A binder for this site on an archaeal thioredoxin had to meet several kinds of chemistry at once: a tryptophan beside a cysteine and a proline, a loop with backbone groups open to hydrogen bonding, and a patch of acidic and basic side chains. The binder was a nanobody, and each round changed the best design so far, called the template. Nothing was measured at the bench; both structures and outcomes were computed predictions.

The target sequence was: MLKRTSKSEQENRVEYPDSPVYVNDSTLEETVRKYPLLLVDFYADWCAPCKMVAPVLEEIVRRDLHGKLVVAKINVDENSKSAMKYQAMSIPTMIIFKNGQIVERIVGALPKSAILSKIRRYL

The starting nanobody was: DVQLVESGGGVVQPGGSLRLSCVASGYLSSFPLIGWYRQAPGKEREKVAHIFNDGTTNYADSAKGRFTISRDESKNTVYLQMNSLRPEDTAAYYCRAVDLSSFELYWGQGTLVTVSS

Structure prediction before any mutation:
């Protein structure tokens, strides 16, 4: 269902999470459609650089871009369909969706400032 | 070029056994984590078992007690021994390897297992 959005309707219409949300093969696509700006983090529990990025993404969602960005996390060991569909051939892989469309792909761990710089292009 | 080649699939009766093999094109020390996944018709690909080069293993609930993953460094091979097979085990079985220095993921092309009802 498509709803026209005005500037006045952006106020408090969508509740944004304070932390990353966890998705799976059955919920990823609806999450991509739900939020205007979404970063999807493809990770695994065995992945040391994924663990380094996790607190950075939490801080970005909670502080820097609260109410502007949602971060979804998807475990590639348990969600092969999504990992293959989005070609997460190494991890971490972060994909930025704007209005349901892929606009950026970040492969590997980056410092917070570099991740923020890439996200801000699409605000 | 990294290649993983699966073999050992076939047709078996319920209660039977099969041993799958995954041969890596490089040394197994380059792939310290290797796993087996499966995809039944109309279903999503799912984890079956993982093995690290230190021998640590992890199994999906559907595989525990029936399947055993193992590795043989001398043959650059990882095995999946499947016992007490059931019709719901019918699937294409895929090997996945992980290079923990680059965190790249590699897949084989699969081997078909059919458990006749």
């Amino acid at each position: 269902m498509l709803k026209r959005t005005s500037k006045s309707e952006q106020e408090n219409r969508v509740e944004y999470p304070d932390s990353p949300v966890y998705v799976n093969d059955s919920t990823l696509e609806e999450t991509v459609r739900k939020y205007p700006l979404l970063l999807v983090d493809f990770y695994a529990d065995w992945c040391a650089p994924c663990k380094m990025v996790a607190p950075v993404l939490e801080e970005i969602v909670r502080r820097d871009l609260h109410g502007k960005l949602v971060v979804a996390k998807i475990n590639v060991d348990e969600n092969s369909k999504s990992a293959m569909k989005y070609q997460a051939m190494s991890i971490p892989t972060m994909i930025i969706f704007k209005n349901g469309q892929i606009v950026e792909r970040i492969v590997g761990a980056l410092p917070k400032s570099a991740i923020l710089s890439k996200i801000r292009r699409y605000l | 070029d990294v290649q993983l080649v699966e073999s050992g699939g076939g047709v078996v009766q319920p209660g039977g056994s099969l041993r799958l093999s995954c041969v890596a094109s490089g040394y197994l020390s380059s792939f310290p984590l290797i796993g087996w996944y499966r995809q039944a018709p109309g279903k999503e690909r799912e984890k079956v078992a993982h093995i690290f080069n230190d021998g640590t293993t992890n199994y999906a609930d559907s595989a525990k007690g029936r399947f055993t993953i193992s590795r043989d460094e001398s043959k650059n091979t990882v095995y999946l021994q499947m016992n007490s097979l059931r019709p719901e085990d019918t699937a294409a079985y895929y090997c996945r390897a992980v290079d923990l220095s680059s965190f790249e993921l590699y897949w084989g092309q699969g081997t078909l297992v059919t458990v006749s009802s």

Numbering ran sequentially along each chain, without an antibody scheme. In the starting model, target W46 was surrounded by binder L33 in CDR1, F52 in CDR2, and V98, L100, F103 and L105 in CDR3. The backbones of F103 and L105 hydrogen-bonded to those of target I91 and M89, respectively. Binder R96, K47 and E44 formed salt bridges with target D77, E78 and K81, in that order.

In the first round, L100H with F103W weakened predicted binding. Binder L100 had rested against target W46, whereas histidine found no stable partner. Tryptophan at 103 kept the backbone bond and still touched target W46, C47 and P49, but traded packing against I91 for A48. Either loss of nonpolar contact could have mattered, and the template stayed as it was.

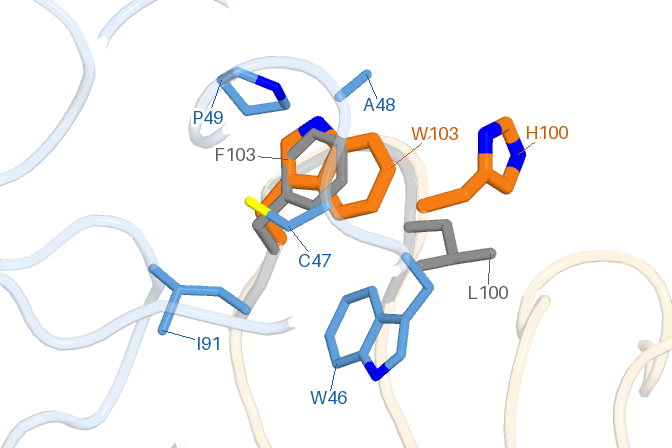
F103W and L100H are shown near target W46, C47, A48, P49 and I91, with old side chains gray, new ones orange and target residues blue. Here and below, any dashes link polar atoms that lie close in one sampled model; a bond that most other predictions lack is treated as absent in the text.

H50G and F103R, within the binding region of the nanobody, strongly disfavored predicted binding. Binder H50 had lain against target D77, and F103 had covered the nonpolar surface around target P49. The variant could not be placed reliably. Removing one side chain and putting a charge on the other were both plausible causes, and neither change was kept.

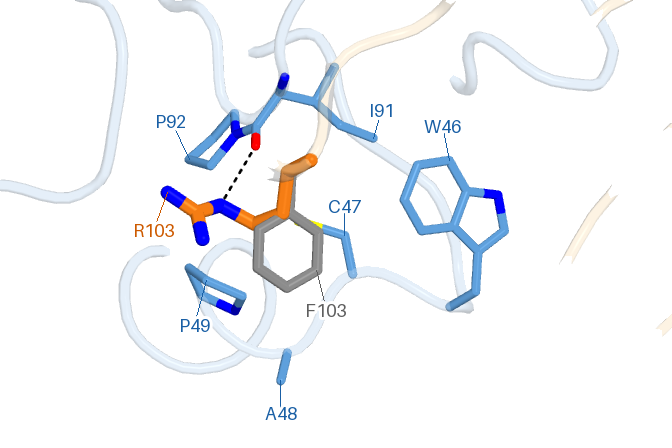
F103R is shown with target W46, C47, P49, I91 and P92.

It seemed that F103A with E104N left predicted affinity lower. Alanine retained the backbone bond and contact with target I91 but no longer reached W46, C47 or P49. Asparagine hydrogen-bonded to target S90, which the glutamate had simply leaned on. The new bond apparently did not make up for the missing ring, and the pair was dropped.

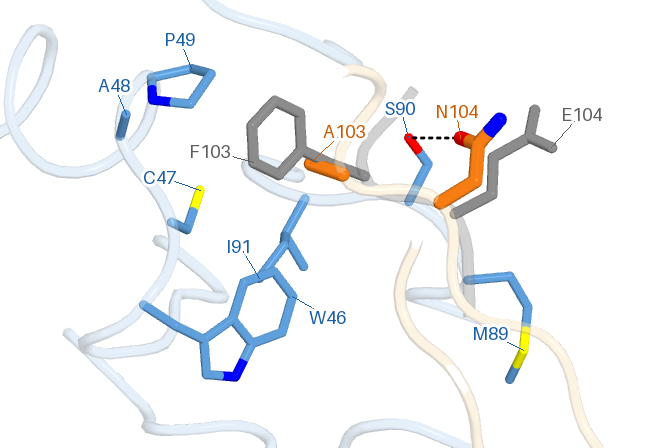
F103A and E104N appear beside target W46, P49, S90 and I91.

As for F103Y, the binder ended up binding better in the model. Tyrosine lay against target W46, C47, P49 and I91 and made the backbone bond to I91, just as phenylalanine had. The site evidently accepted the same ring with an added hydroxyl, although the contacts did not explain the gain. This design became the template.

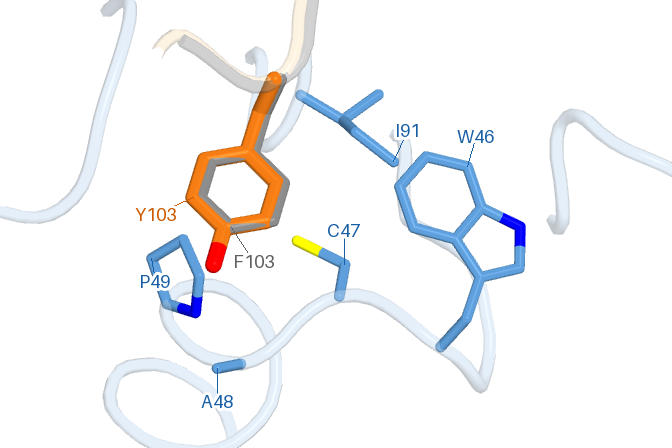
F103Y is drawn among target W46, C47, A48, P49 and I91.

Against the new template, L105A was predicted to be much weaker. Binder L105 had touched target W46 and M89 while bonding to the M89 backbone, and with alanine no dependable complex emerged. Alanine has the same backbone groups, so the leucine side chain probably helped seat this stretch of CDR3. Leucine stayed.

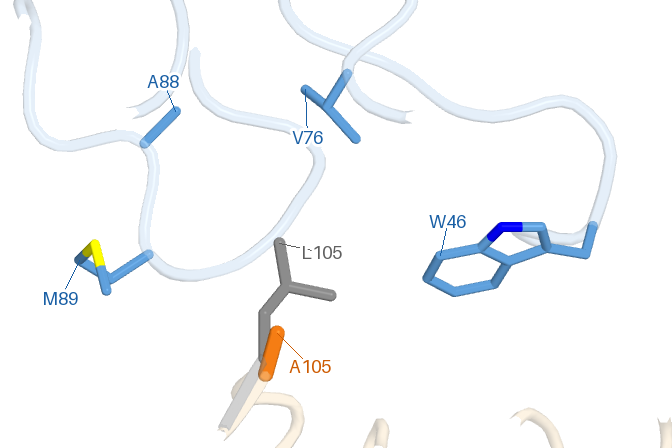
L105A is laid onto the earlier design's pose, near target W46, V76, A88 and M89.

F52P with Y103D greatly weakened modelled binding. Both binder rings had contacted target W46, and without them the nanobody's position was uncertain. Proline may have distorted CDR2, while aspartate would have brought a charge to a largely nonpolar surface. The two effects could not be separated, and both changes were discarded.

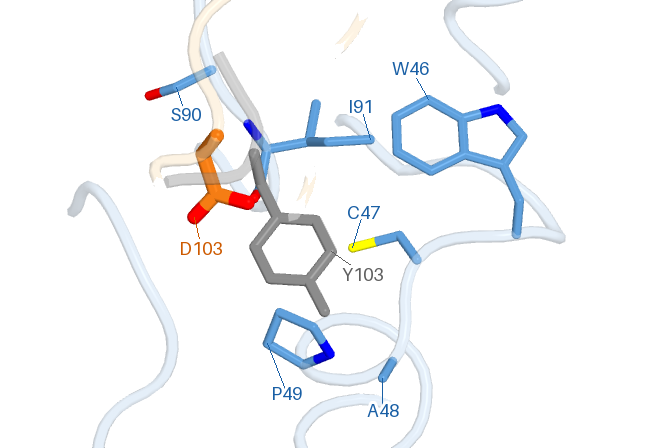
Y103D is overlaid on the earlier pose, with target W46, C47, P49 and I91.

In CDR3, R96L and Y103I heavily disfavored computed binding to the target. Leucine could not supply the salt bridge that binder R96 had made with target D77, and isoleucine lacked the flat ring that had met target W46 and P49. No trustworthy arrangement remained to show which loss mattered more, and the template stood.

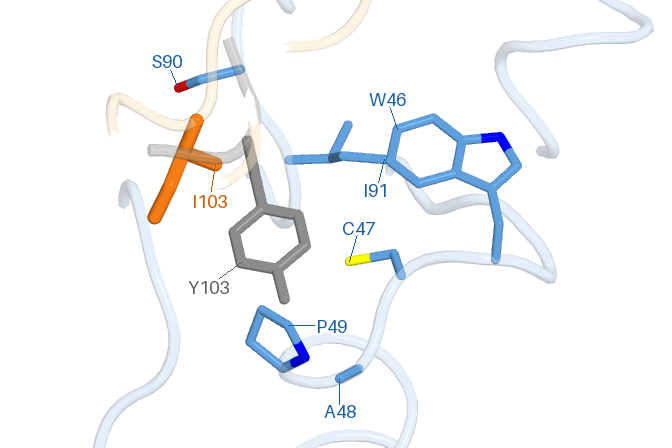
Y103I is placed on the earlier pose beside target W46, C47, P49 and I91.

L33V with E104R appeared to leave predicted affinity higher. The smaller valine still touched target W46. Arginine only grazed target M89 and S90, where glutamate had rested on S90, and binder L105 lost its contact with W46. These contacts offered no clear reason for the improvement, which could have come from the trimmed side chain, the charge reversal or both. Both changes entered the template.

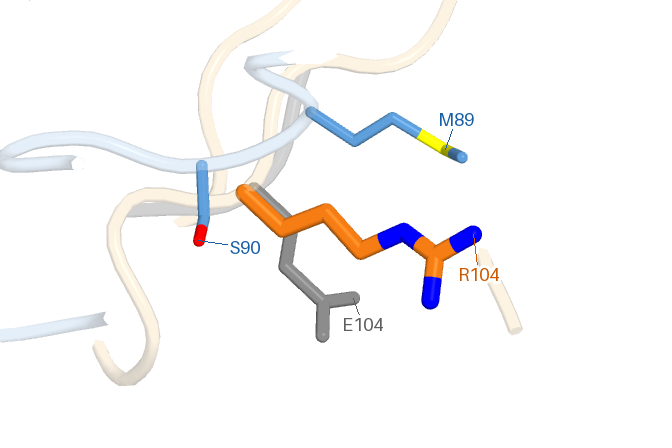
E104R is shown next to target M89 and S90.

With P32V and N58E, the binder ended up binding far better in the prediction. In CDR1, proline had made no lasting target contact, but valine reached target W46. Position 58 in CDR2 had no steady partner before or after. Elsewhere, binder framework residue Y37 gained a hydrogen bond to target D77, and binder L105 shifted its packing from target M89 to S90 and I91. This suggested a wider resettling of the interface, though neither change was tested alone. Both were carried forward.

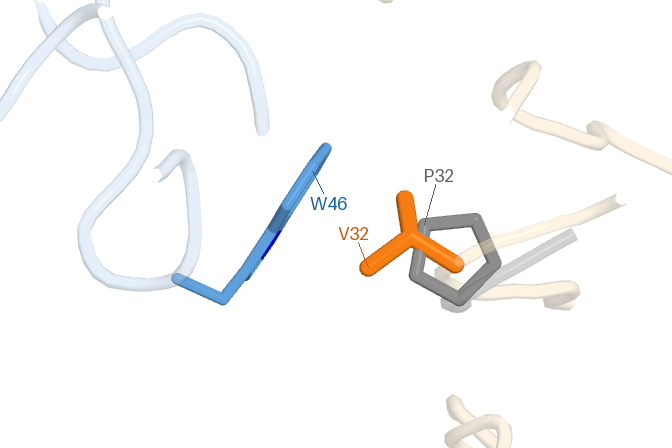
P32V is shown beside target W46.

L105D, compared with this template, came out much weaker in predicted binding. Leucine had lain along target S90 and I91 and bonded to the M89 backbone, while the aspartate variant had no reliable placement. A carboxylate is costly to withdraw from water, which probably made it a poor match here, and it was rejected.

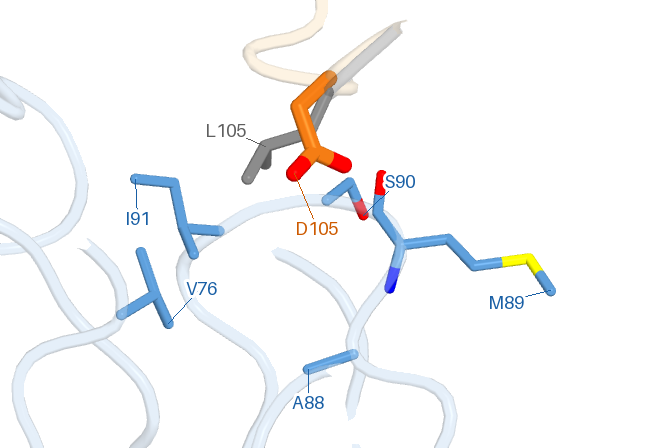
L105D is laid onto the earlier pose near target V76, M89, S90 and I91.

V33Y with L105M reduced predicted binding. Tyrosine kept contact with target W46 and also touched and hydrogen-bonded to D77. Methionine kept the backbone bond and met target V76, M89 and S90, but not I91. Binder Y37 switched its hydrogen bond to the D77 backbone, binder R45 and R96 gained bonds to target S80 and V76, and binder Y103 lost target C47. The added bonds may have come at the cost of a better overall fit, and the template was retained.

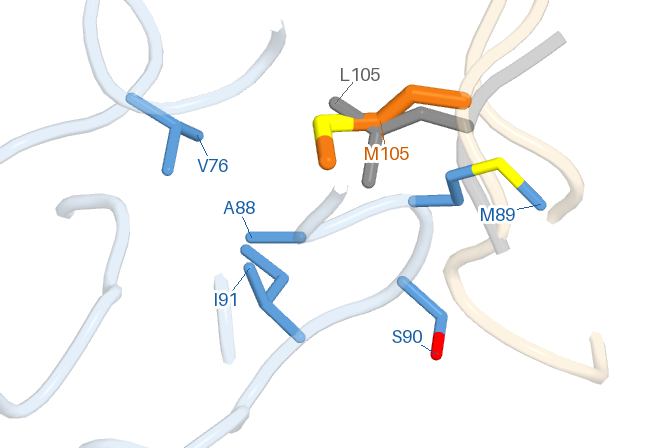
L105M appears with target V76, M89, S90 and I91.

V33W, within CDR1, strongly disfavored modelled binding. Tryptophan touched target W46 as valine had, and binder L105 regained W46. However, the salt bridge from binder K47 to target E78 disappeared, as did the contacts of binder H50 with target D77 and binder W107 with target M84. The bulky ring seemed to pry other parts of the interface apart, so valine stayed.

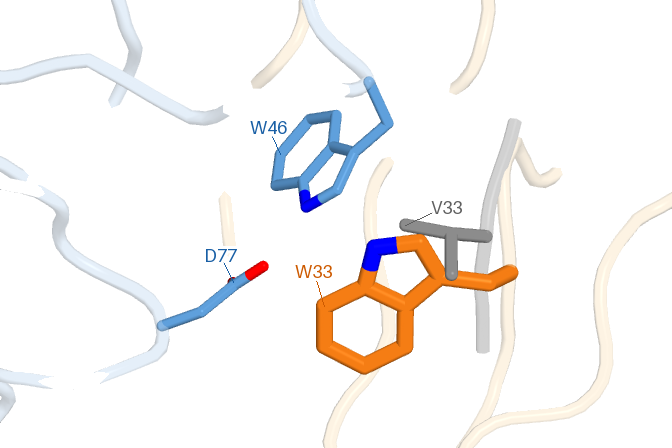
V33W is drawn with target W46 and D77.

R96V with Y103F left expected affinity far lower. Valine could not replace the salt bridge to target D77, and the complex was too uncertain to yield contacts. Phenylalanine had given a well-defined interface in the starting design, so suspicion fell mainly on the loss of binder R96, although undoing F103Y may have contributed. The pair was set aside.

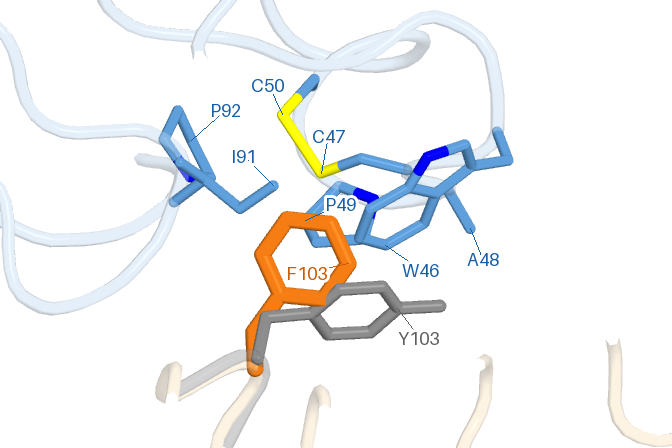
Y103F is overlaid on the earlier pose, among target W46, C47, P49 and I91.

As for F52L with Y103D, the binder ended up binding much worse in the model. Two rings that had flanked target W46 were again removed, and again no credible binding geometry resulted. Leucine was a milder replacement than proline, so the shared aspartate looked a likely cause, though binder F52 was missing both times. Neither change was adopted.

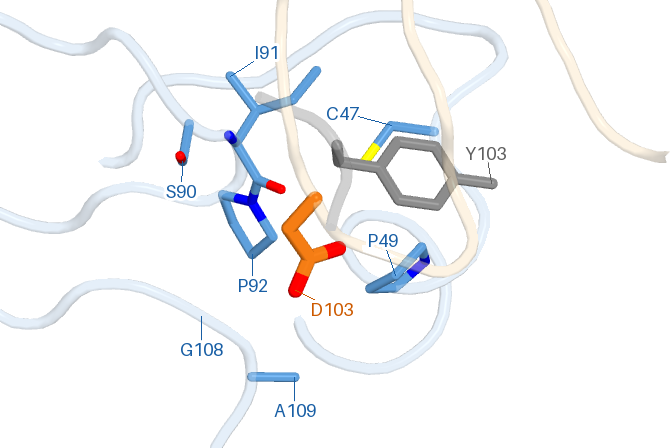
Y103D is shown near target C47, P49, S90, I91 and P92.

Y103R with R104F, set against the template, was computed to be weaker. Arginine at 103 kept the backbone bond and touched target P49 and I91, but lost W46 and C47. Phenylalanine at 104 settled against target M89 and S90, which the former arginine had only brushed. That closer contact apparently did not offset the loss of the tyrosine ring, and the template held.

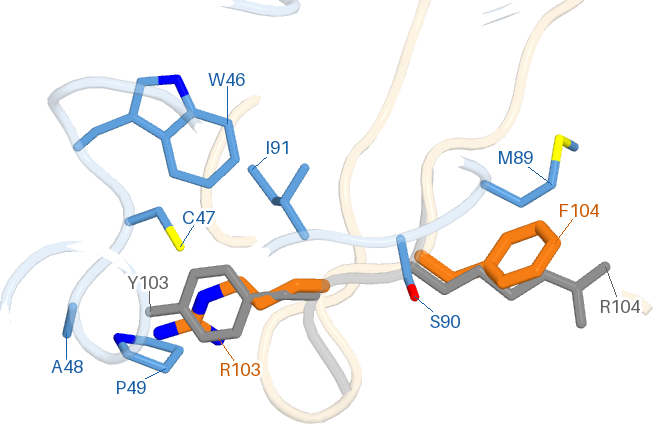
Y103R and R104F appear with target W46, P49, M89, S90 and I91.

L105T weakened predicted binding. Threonine preserved the backbone bond to target M89, added another hydrogen bond to that backbone and leaned on M89. It gave up leucine's contacts with target S90 and I91, and binder Y37 lost its bond to target D77. Nonpolar bulk seemed worth more here than an extra polar bond, and leucine was kept.

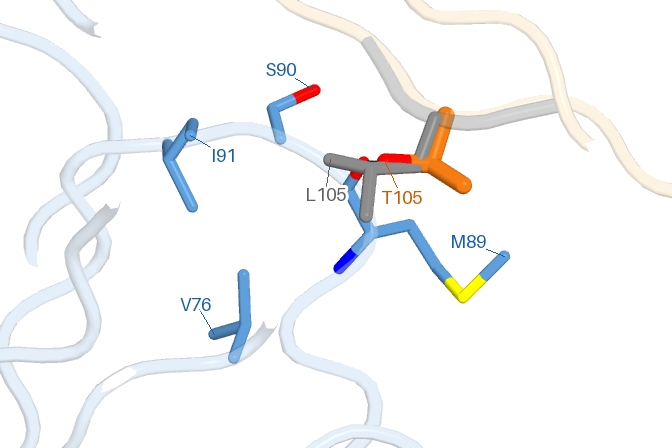
L105T is shown beside target V76, M89, S90 and I91.

V98M and Y103H, both within CDR3, sharply disfavored predicted binding. Methionine kept valine's contact with target W46 and also reached I91. Histidine held the backbone bond but packed only against target P49. Binder L105 came away from target S90 and I91, and binder W107 from target M84. The longer methionine may have crowded its neighbors, or the smaller, more polar ring may have covered too little. The pair was not kept.

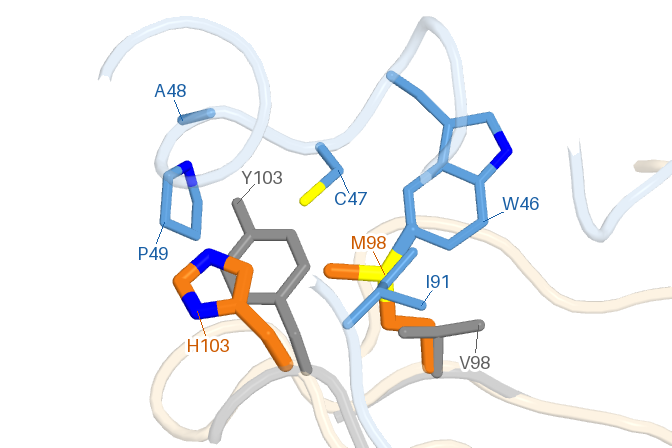
Y103H and V98M are drawn with target W46, C47, P49 and I91.

It seemed that V32F with Y103V left computed affinity much lower. Binder V32 and Y103 had both touched target W46, and the variant could not be positioned with any certainty. Enlarging one while shrinking the other may have spoiled the fit around that tryptophan. The template was unchanged.

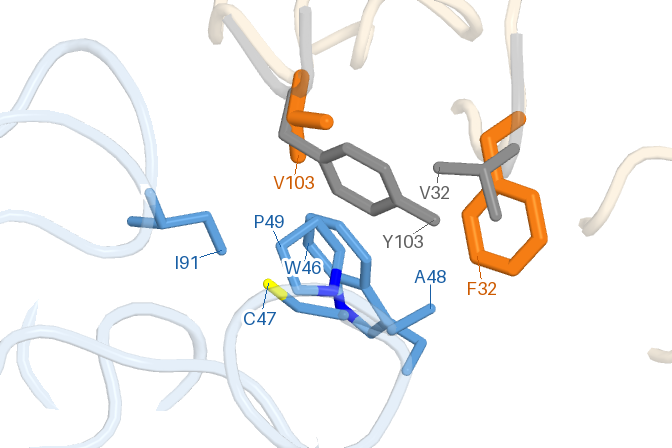
Y103V and V32F are shown near target W46, C47, P49 and I91.

The best design came from the ninth round and carried P32V, L33V, N58E, F103Y and E104R. It was predicted to bind far better than the starting nanobody, with a confidently modelled interface.

Its sequence was: DVQLVESGGGVVQPGGSLRLSCVASGYLSSFVVIGWYRQAPGKEREKVAHIFNDGTTEYADSAKGRFTISRDESKNTVYLQMNSLRPEDTAAYYCRAVDLSSYRLYWGQGTLVTVSS

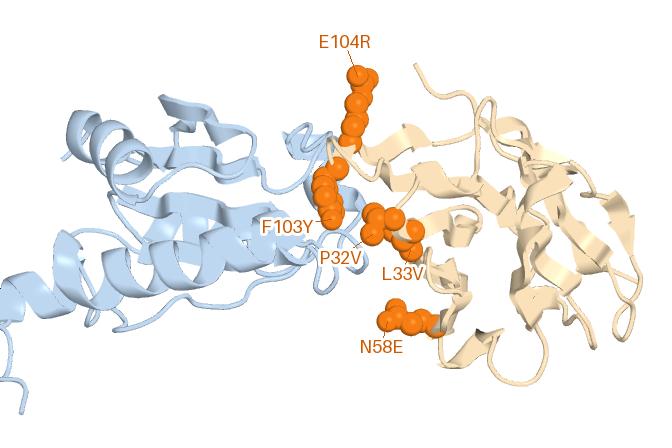
The whole final complex is shown with the target pale blue, the binder pale orange and side chains that differ from the start as orange spheres.

The predictions favored a close nonpolar enclosure of target W46, built from valines at binder positions 32, 33 and 98 and rings at 52 and 103. Tyrosine was preferred to phenylalanine at 103, where it also covered target C47, P49 and I91 and made a backbone bond to I91. Every other replacement there fared worse, though always alongside a second change. At binder 105, leucine was favored, pairing a backbone bond to target M89 with packing against S90 and I91. Binder E58 and R104 arrived in improved designs but had no clear contact role.

On the polar side, the favored design met target D77 with binder R96, Y37 and H50, paired binder K47 with target E78 and binder E44 with target K81, and covered target M84 with binder R45 and W107. The predictions argued against large aromatics at binder 33 and small or polar residues at 105. Less directly, they also argued against giving up the arginine at 96 or the rings at 52 and 103.